Student: An arginine sits on a helix of this bacterial target, an HNH endonuclease signature motif containing protein, at a site rich in lysines. How does a nanobody fit such a surface?

The target sequence is: MFGLGRHKSYITKEGYKQKYKPKSPEAREDGYVAVHRDVASRKIGRPLRANEVVHHRDGNKLNNRPSNLQVMTRKQHWRVHHPKNI

The starting nanobody is: EVQLVESGGGLVQPGGSLRLSCAASGFDDFWDYGIGWVRRAPGKGEELVARIFPFVGTTSYADSVKGRFTISADISKNTAYLQMNSLRVEDTAVYYCARINIDFDTDDGTIDYWGQGTLVTVSS

A model of the two together, with the target as the first chain:
């Protein structure tokens, strides 16, 4: 392949949209960031903590509108999916 | 039906102040979008003077208005405001409220709805 690598977005096997944004505080070493993490960190005004995840309120991992995203701890997120079994 | 209704324009002397309002209706989750103020003056093209994205917590301003204009939002009223202080003759324009749709995959914003505009005249 001739040119420099194209910085296309992609979707992981887990269903999370990724985009090239090396200046994002949430970016990985390869310059890619999960879209939901980039949007959520901008929404709360800080980088996500190691124990934090981003929950999609409607269950659609491609719906990254700010109103659909909620930052929570991994423990809180587990309880969302298991509301009666702690 | 998306509607954006501007108000608050008028005639003011240099150094004066005006507050523009943009009342939005006709769509759910209004603040997943941004609101911008675009002005059109004689002899100039369109200039995006201010924008706000309340849920992602950002504002931005054109260099021509920084320190003089402040954009804000009242989420409960679906309304954005532009406080214009220290007005100059060069600020004379029709001011349009615009909804900005962000594509979070690309971080590009595009205007998809416009208000009808409100005239601001700054004159001695």
């Amino acid at each position: 392949m001739f040119g420099l690598g194209r910085h296309k977005s992609y979707i992981t096997k887990e269903g999370y949209k990724q985009k090239y944004k090396p200046k994002s505080p949430e970016a990985r070493e390869d310059g890619y960031v999960a879209v939901h993490r980039d949007v959520a960190s901008r929404k709360i005004g800080r980088p996500l903590r190691a124990n934090e995840v981003v929950h999609h309120r409607d269950g659609n991992k491609l719906n990254n509108r700010p109103s659909n995203l909620q930052v929570m701890t991994r423990k809180q997120h587990w309880r969302v999916h298991h509301p009666k079994n702690i | 039906e998306v509607q954006l209704v501007e108000s608050g324009g008028g005639l003011v002397q240099p150094g004066g102040s005006l507050r523009l309002s943009c009342a939005a209706s006709g769509f759910d989750d209004f603040w997943d979008y941004g609101i911008g103020w675009v002005r059109r003056a004689p002899g100039k093209g369109e200039e995006l003077v201010a924008r706000i994205f309340p849920f992602v917590g950002t504002t931005s301003y054109a260099d021509s208005v920084k320190g003089r204009f402040t954009i804000s939002a009242d989420i409960s009223k679906n309304t954005a405001y532009l406080q214009m202080n220290s007005l100059r003759v060069e600020d004379t324009a029709v001011y349009y409220c615009a909804r900005i749709n962000i594509d979070f995959d690309t971080d590009d914003g595009t205007i998809d709805y416009w208000g009808q505009g409100t005239l601001v005249t700054v004159s001695s």

Tutor: The structures are computed rather than measured, as is every verdict on whether a change strengthens, weakens or maintains binding. Numbering runs sequentially along each chain. In the binder's CDR1 loop, Asp29, Asp32 and Tyr33 lie against the target's Arg65 to Ser67 stretch, and Phe55 of CDR2 meets target Pro66 and Ser67. In CDR3, Phe104 rests on target Val39 and Pro66, Asp105 pairs with target Lys17, and Asp107 with target Lys19, Lys21 and that helical arginine, Arg42.

Student: What does p.Val56Asn do in CDR2?

Tutor: It underperforms the starting design in silico. The valine only grazes target Arg42, and with the polar asparagine the binder cannot be placed reliably. So faint a contact does little to explain the result.

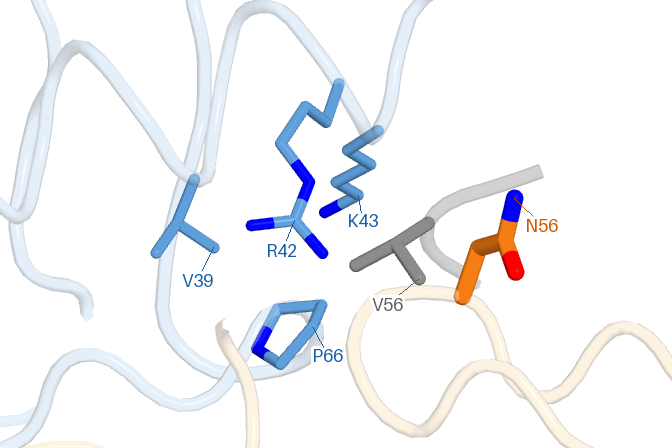
Binder change p.Val56Asn, with the old side chain gray, the new one orange, and target Val39, Arg42, Lys43 and Pro66 blue. Throughout, dashed lines are the polar contacts of just the one model drawn; some don't hold up in repeat predictions, and the text doesn't count them.

Student: And p.Asp105Ser, in CDR3?

Tutor: This design also underperforms the start in silico. Asp105 lies against target Lys17 and forms a salt bridge with it. The variant's pose is uncertain, but serine is shorter and uncharged, so losing that attraction is a likely cause.

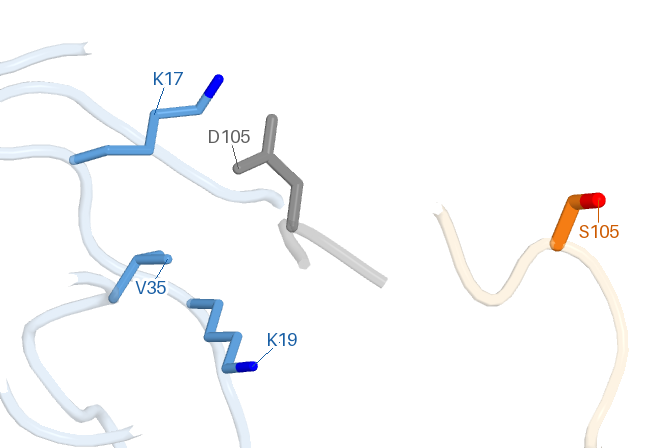
Binder change p.Asp105Ser, laid onto the earlier pose, with target Lys17, Lys19 and Val35.

Student: How does p.Asp32Phe fare in CDR1?

Tutor: In silico it underperforms, so the start remains the current lead. Asp32 touches target Arg65 and hydrogen-bonds to target Ser67, including its backbone. A phenyl ring cannot make those bonds, which may be why no dependable arrangement emerges.

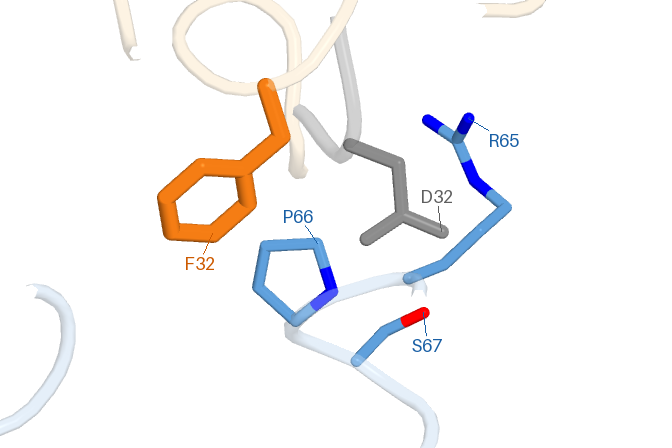
Binder change p.Asp32Phe beside target Arg65, Pro66 and Ser67.

Student: What about its neighbour, with p.Trp31Tyr?

Tutor: That design outperforms the start in silico and becomes the current lead. The tryptophan has no steady contact, whereas tyrosine settles against target Lys43, Pro66 and Ser67. Binder Val56 also comes to rest on target Arg42. The smaller ring plausibly fits where the bulky indole does not, and proline offers a good surface for an aromatic face.

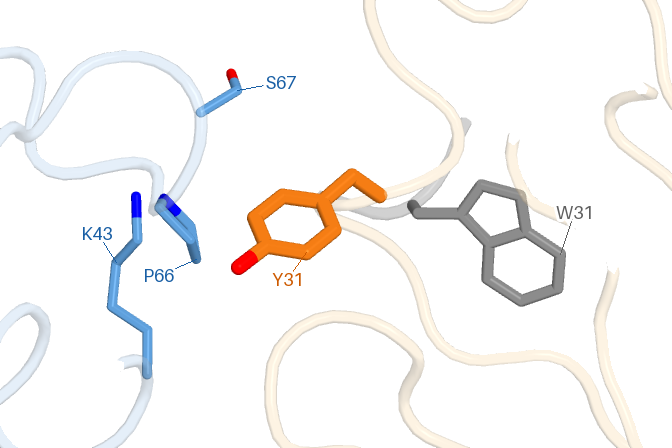
Binder change p.Trp31Tyr with target Lys43, Pro66 and Ser67.

Student: With Tyr31 carried forward, what comes of p.Asp107Tyr?

Tutor: It underperforms the current lead in silico by a wide margin. Asp107 forms salt bridges with target Lys19, Lys21 and Arg42, which apparently outweigh its closeness to the like-charged target Asp38. Tyrosine brings bulk and no charge to this basic cluster, and the binder's placement becomes uncertain.

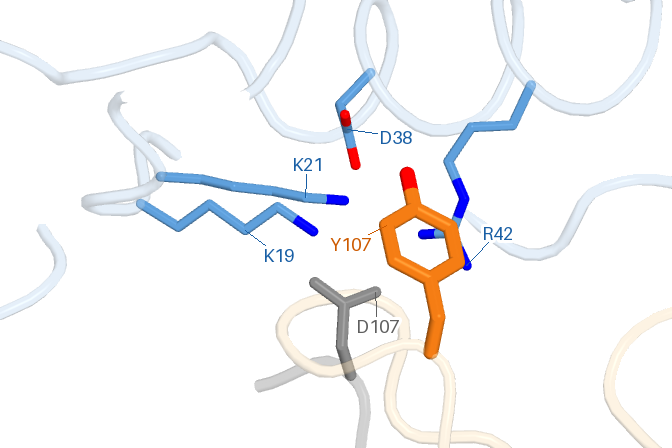
Binder change p.Asp107Tyr, laid onto the earlier pose, with target Lys19, Lys21, Asp38 and Arg42.

Student: How does p.Asp32Thr compare?

Tutor: It underperforms heavily in silico. In the current lead, Asp32 has a salt bridge to target Arg65 and contact with Pro66, besides its hydrogen bonds to Ser67. The threonine design has no trustworthy pose, suggesting that a neutral hydroxyl on a branched side chain cannot stand in for the carboxylate.

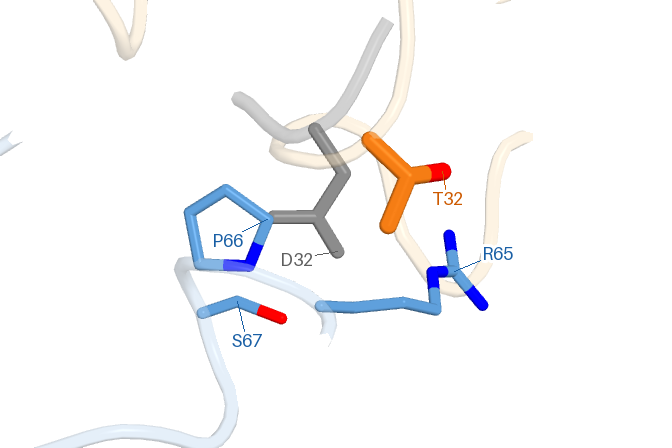
Binder change p.Asp32Thr, overlaid on the earlier pose, with target Arg65, Pro66 and Ser67.

Student: And the pair p.Tyr31Phe/p.Asp32Pro?

Tutor: Together they greatly underperform in silico. Phenylalanine removes the hydroxyl from the ring that meets target Lys43, Pro66 and Ser67. Proline removes the carboxylate that holds target Arg65 and Ser67, and also constrains the loop's backbone. The complex is not modelled with confidence, and the two effects cannot be separated.

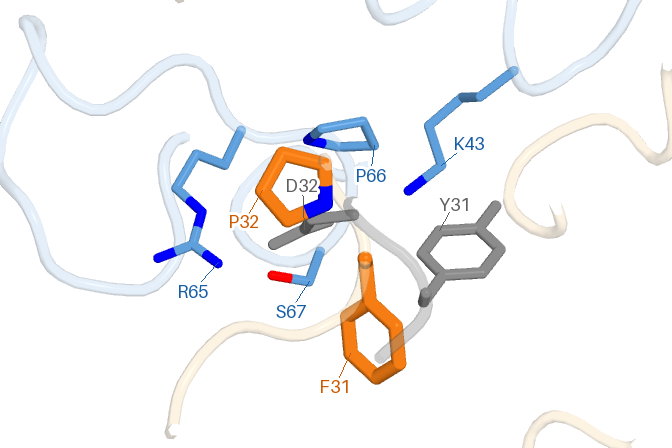
Binder changes p.Tyr31Phe/p.Asp32Pro, laid onto the earlier pose, with target Lys43, Arg65, Pro66 and Ser67.

Student: What does p.Asp32Phe do now that Tyr31 is present?

Tutor: It underperforms in silico again, this time by a large margin, and without a settled pose. The aspartate now has a salt bridge to target Arg65 to lose along with its hydrogen bonds, which may explain the steeper cost.

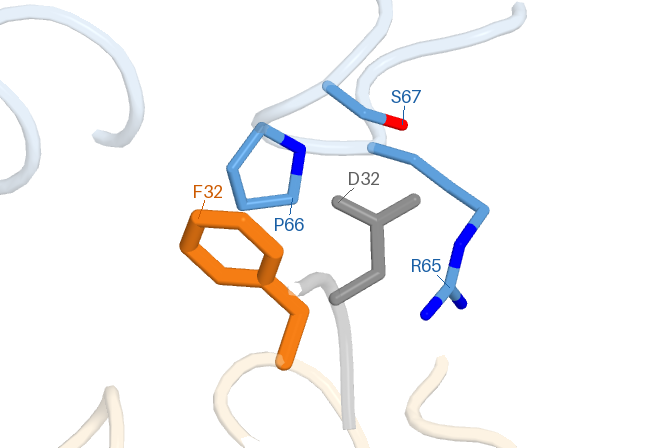
Binder change p.Asp32Phe near target Arg65, Pro66 and Ser67.

Student: Back in CDR2, what about p.Phe55Met?

Tutor: In silico, it markedly underperforms the current lead. Phe55 leans on target Pro66, and with methionine no clear binding position is found. Both side chains are hydrophobic, so the flat, rigid shape of the ring probably matters.

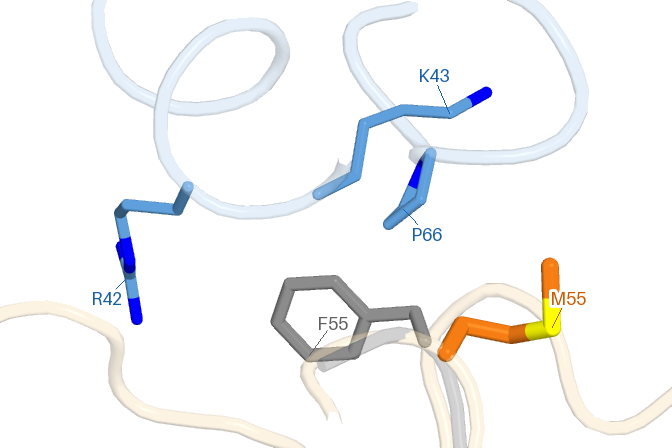
Binder change p.Phe55Met, overlaid on the earlier pose, with target Arg42, Lys43 and Pro66.

Student: How does p.Asp28Ser/p.Val56Glu turn out?

Tutor: It outperforms the current lead in silico by a wide margin, and both changes are carried forward. Binder position 28 has no steady contact before or after. Glu56 keeps the valine's contact with target Arg42 and adds a salt bridge to it. That charge pair is the likelier explanation, although neither change is seen alone.

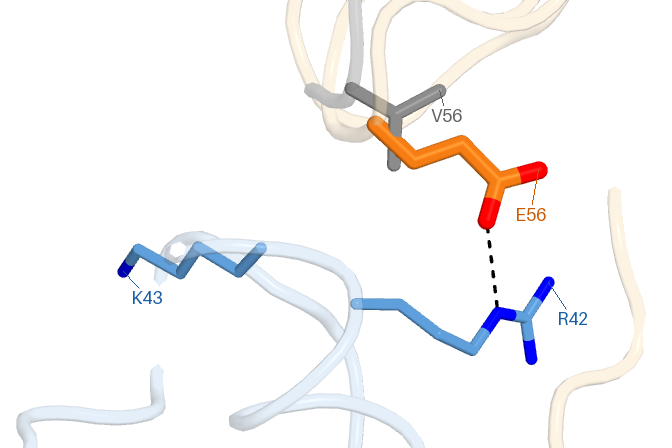
Binder change p.Val56Glu with target Arg42 and Lys43.

Student: What happens with p.Phe104Leu/p.Asp107Phe?

Tutor: The design underperforms severely in silico. Phe104 nestles against target Val39, Arg65 and Pro66 and makes a backbone hydrogen bond to Lys19, while Asp107 engages the basic cluster. The variant gives up both a ring at 104 and a charge at 107, and cannot be positioned reliably. Either loss could contribute.

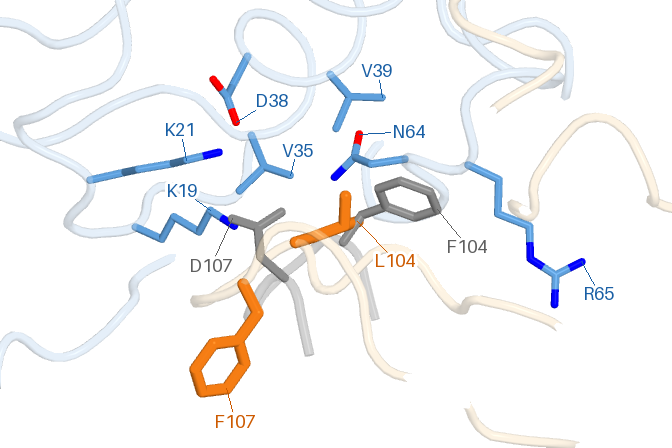
Binder changes p.Phe104Leu/p.Asp107Phe with target residues including Lys19, Lys21, Val39 and Arg65.

Student: And p.Phe55Met/p.Phe104Trp?

Tutor: This pair underperforms in silico. Met55 touches target Arg42, Lys43 and Pro66, as Phe55 does in the current lead. Trp104 keeps the phenylalanine's contacts and also reaches target Arg42 and Asn64, while binder Tyr31 regains target Ser67. The contacts do not explain the result, so touching more of the target is no guarantee of a better prediction.

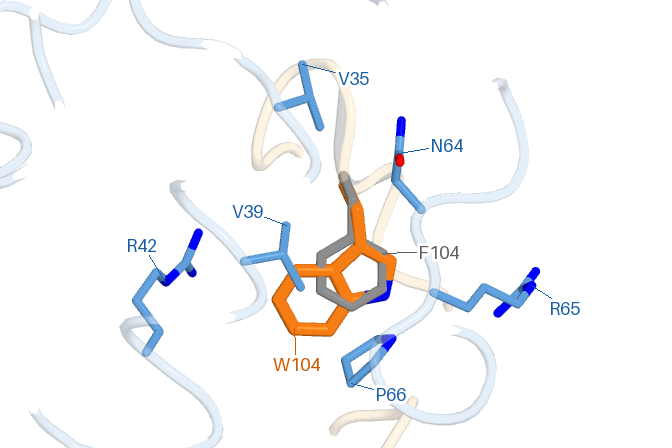
Binder change p.Phe104Trp with target Val35, Val39, Arg42, Asn64, Arg65 and Pro66.

Student: What does p.Gly109Glu do in CDR3?

Tutor: It outperforms in silico and joins the current lead. Neither glycine nor glutamate makes steady contact here, though binder Tyr31 picks up target Ser67. Extra negative charge may suit the basic surface from a distance, or replacing glycine may steady the loop, but both ideas are conjecture.

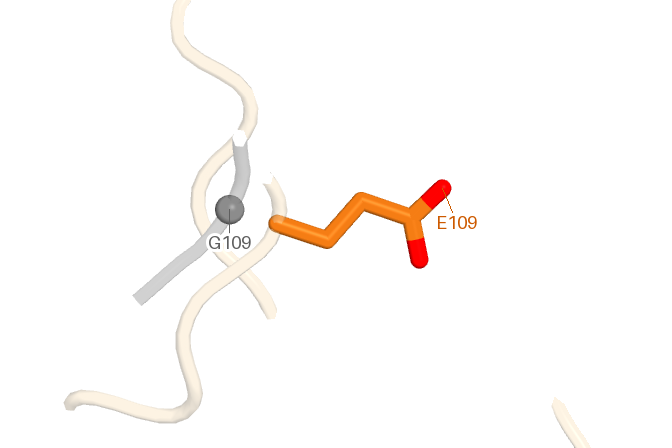
Binder change p.Gly109Glu, with no target residue close enough to be drawn.

Student: With Glu109 in place, how does p.Phe55Arg fare?

Tutor: It underperforms sharply in silico. The phenyl ring lies against target Arg42, Lys43 and Pro66. Arginine would put a positive charge beside positive side chains, so repulsion and lost ring packing are plausible causes, though the variant's geometry is unresolved.

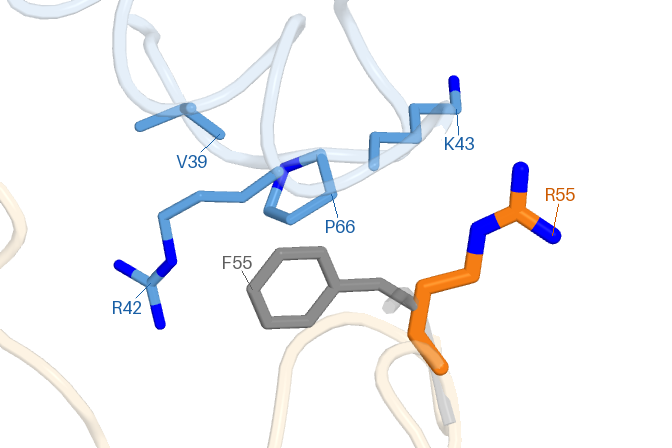
Binder change p.Phe55Arg with target Val39, Arg42, Lys43 and Pro66.

Student: What about p.Glu56Tyr?

Tutor: In silico it underperforms by a large margin. Tyrosine touches target Arg42 and Lys43, but the salt bridge to Arg42 is gone, and binder Phe55 loses its own contact with that arginine. Because this change comes alone, it supports the idea that the glutamate's charge matters.

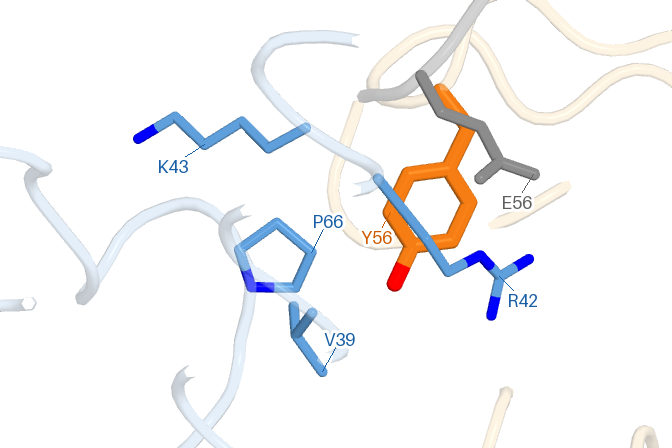
Binder change p.Glu56Tyr with target Val39, Arg42, Lys43 and Pro66.

Student: And p.Asp32Trp/p.Phe55Gln?

Tutor: That combination greatly underperforms in silico, leaving no credible pose. Tryptophan replaces the small acid bonded to target Arg65 and Ser67, and polar glutamine replaces the ring on target Pro66. Other changes at each position do poorly alone, so both may contribute.

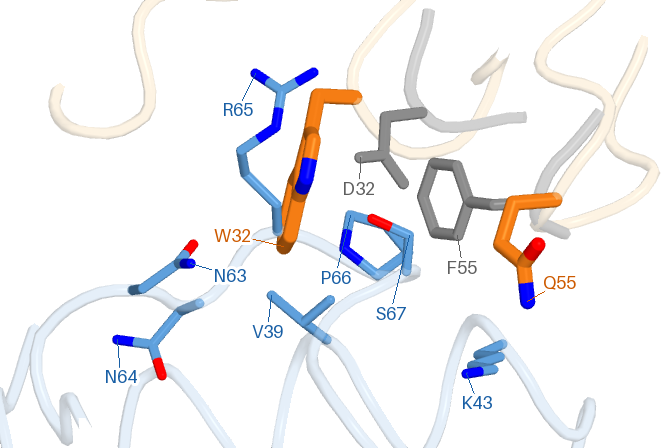
Binder changes p.Asp32Trp/p.Phe55Gln, laid onto the earlier pose, with target residues including Lys43, Arg65, Pro66 and Ser67.

Student: How does p.Asp32His do?

Tutor: It underperforms the current lead heavily in silico. Histidine can form hydrogen bonds, but it is larger than aspartate and lacks the negative charge, and where this binder sits is unclear. As with threonine and phenylalanine, the inference is that target Arg65 and Ser67 favor a compact carboxylate.

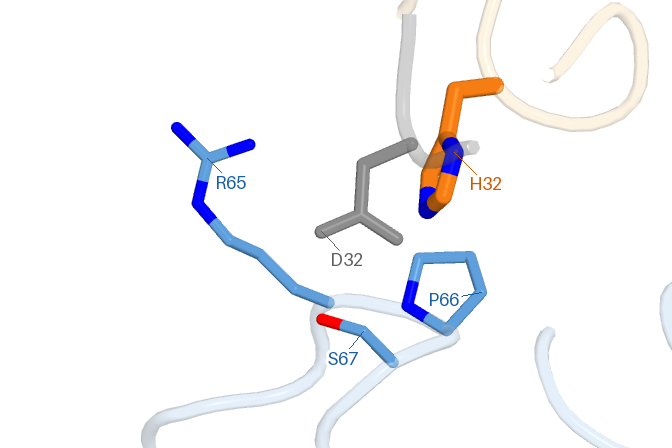
Binder change p.Asp32His beside target Arg65, Pro66 and Ser67.

Student: What comes of p.Asp29Phe/p.Glu56Asp?

Tutor: The design underperforms in silico. Asp29 only brushes target Arg65 and Ser67, and Phe29 only brushes Ser67. Asp56 retains the contact and salt bridge with target Arg42. The shorter acid may pair less comfortably, or the charge lost at 29 may count, but the contacts do not settle it.

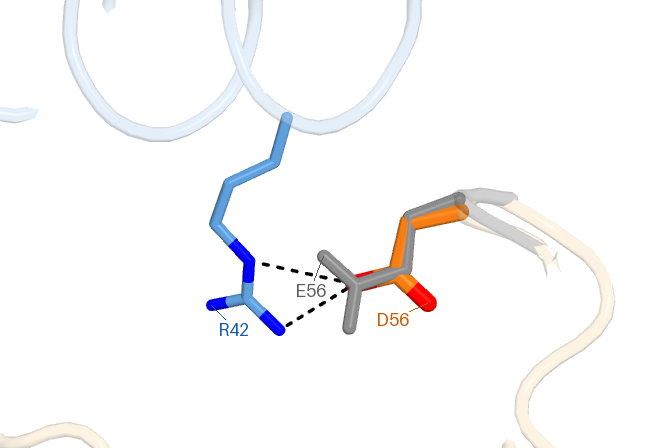
Binder change p.Glu56Asp with target Arg42.

Student: And p.Asp105Ala/p.Asp107Leu?

Tutor: In silico it underperforms by a wide margin. Ala105 scarcely reaches target Lys17, and Leu107 simply rests on target Lys19, so the salt bridges from both positions disappear. The backbone hydrogen bond to Lys19 shifts from binder Phe104 to Thr106, and Phe104 gains contact with target Asn64. These adjustments apparently cannot replace the charge pairing, though each change's share is unknown.

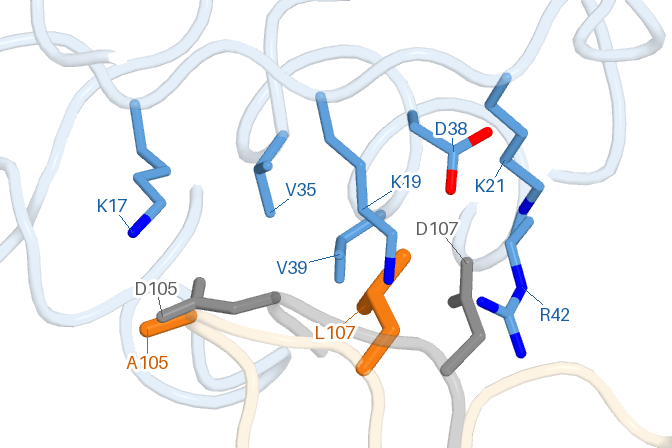
Binder changes p.Asp105Ala/p.Asp107Leu with target residues including Lys17, Lys19, Lys21 and Arg42.

Student: Which design comes out best overall?

Tutor: The one carrying p.Asp28Ser/p.Trp31Tyr/p.Val56Glu/p.Gly109Glu. It far outperforms the start in silico, and its interface is predicted with confidence.

Its sequence is: EVQLVESGGGLVQPGGSLRLSCAASGFSDFYDYGIGWVRRAPGKGEELVARIFPFEGTTSYADSVKGRFTISADISKNTAYLQMNSLRVEDTAVYYCARINIDFDTDDETIDYWGQGTLVTVSS

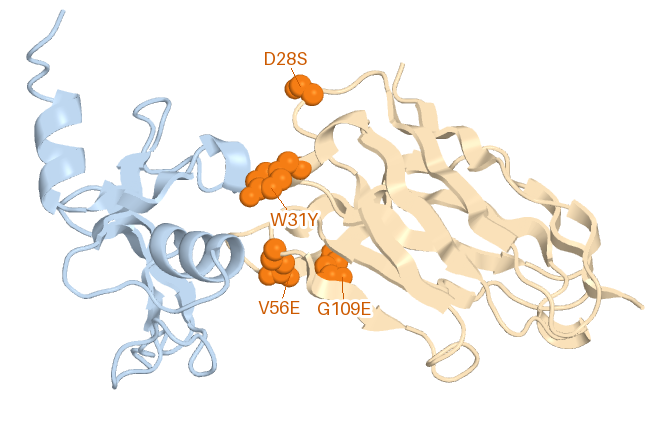
The whole final complex, with the target pale blue, the binder pale orange, and side chains that differ from the start as orange spheres.

Student: So what does this target want from a binder?

Tutor: The predictions favor acids facing its basic side chains: binder Asp32 at target Arg65 and Ser67, Glu56 at target Arg42, Asp105 at target Lys17, and Asp107 among target Lys19, Lys21 and Arg42. They also favor single aromatic rings around target Pro66, supplied by binder Tyr31, Phe55 and Phe104, the last of which also covers target Val39 and makes a backbone hydrogen bond to Lys19. The case for Phe104 is less direct, since it changes only in pairs. Outside the contact surface, glutamate is preferred to glycine at binder position 109.

They disfavor trading the interface acids for neutral side chains, whether polar or hydrophobic, putting methionine or arginine at binder position 55, and enlarging the ring at 31 to tryptophan. For predicted binding at this site, matched charges and well-fitting rings count for more than added bulk.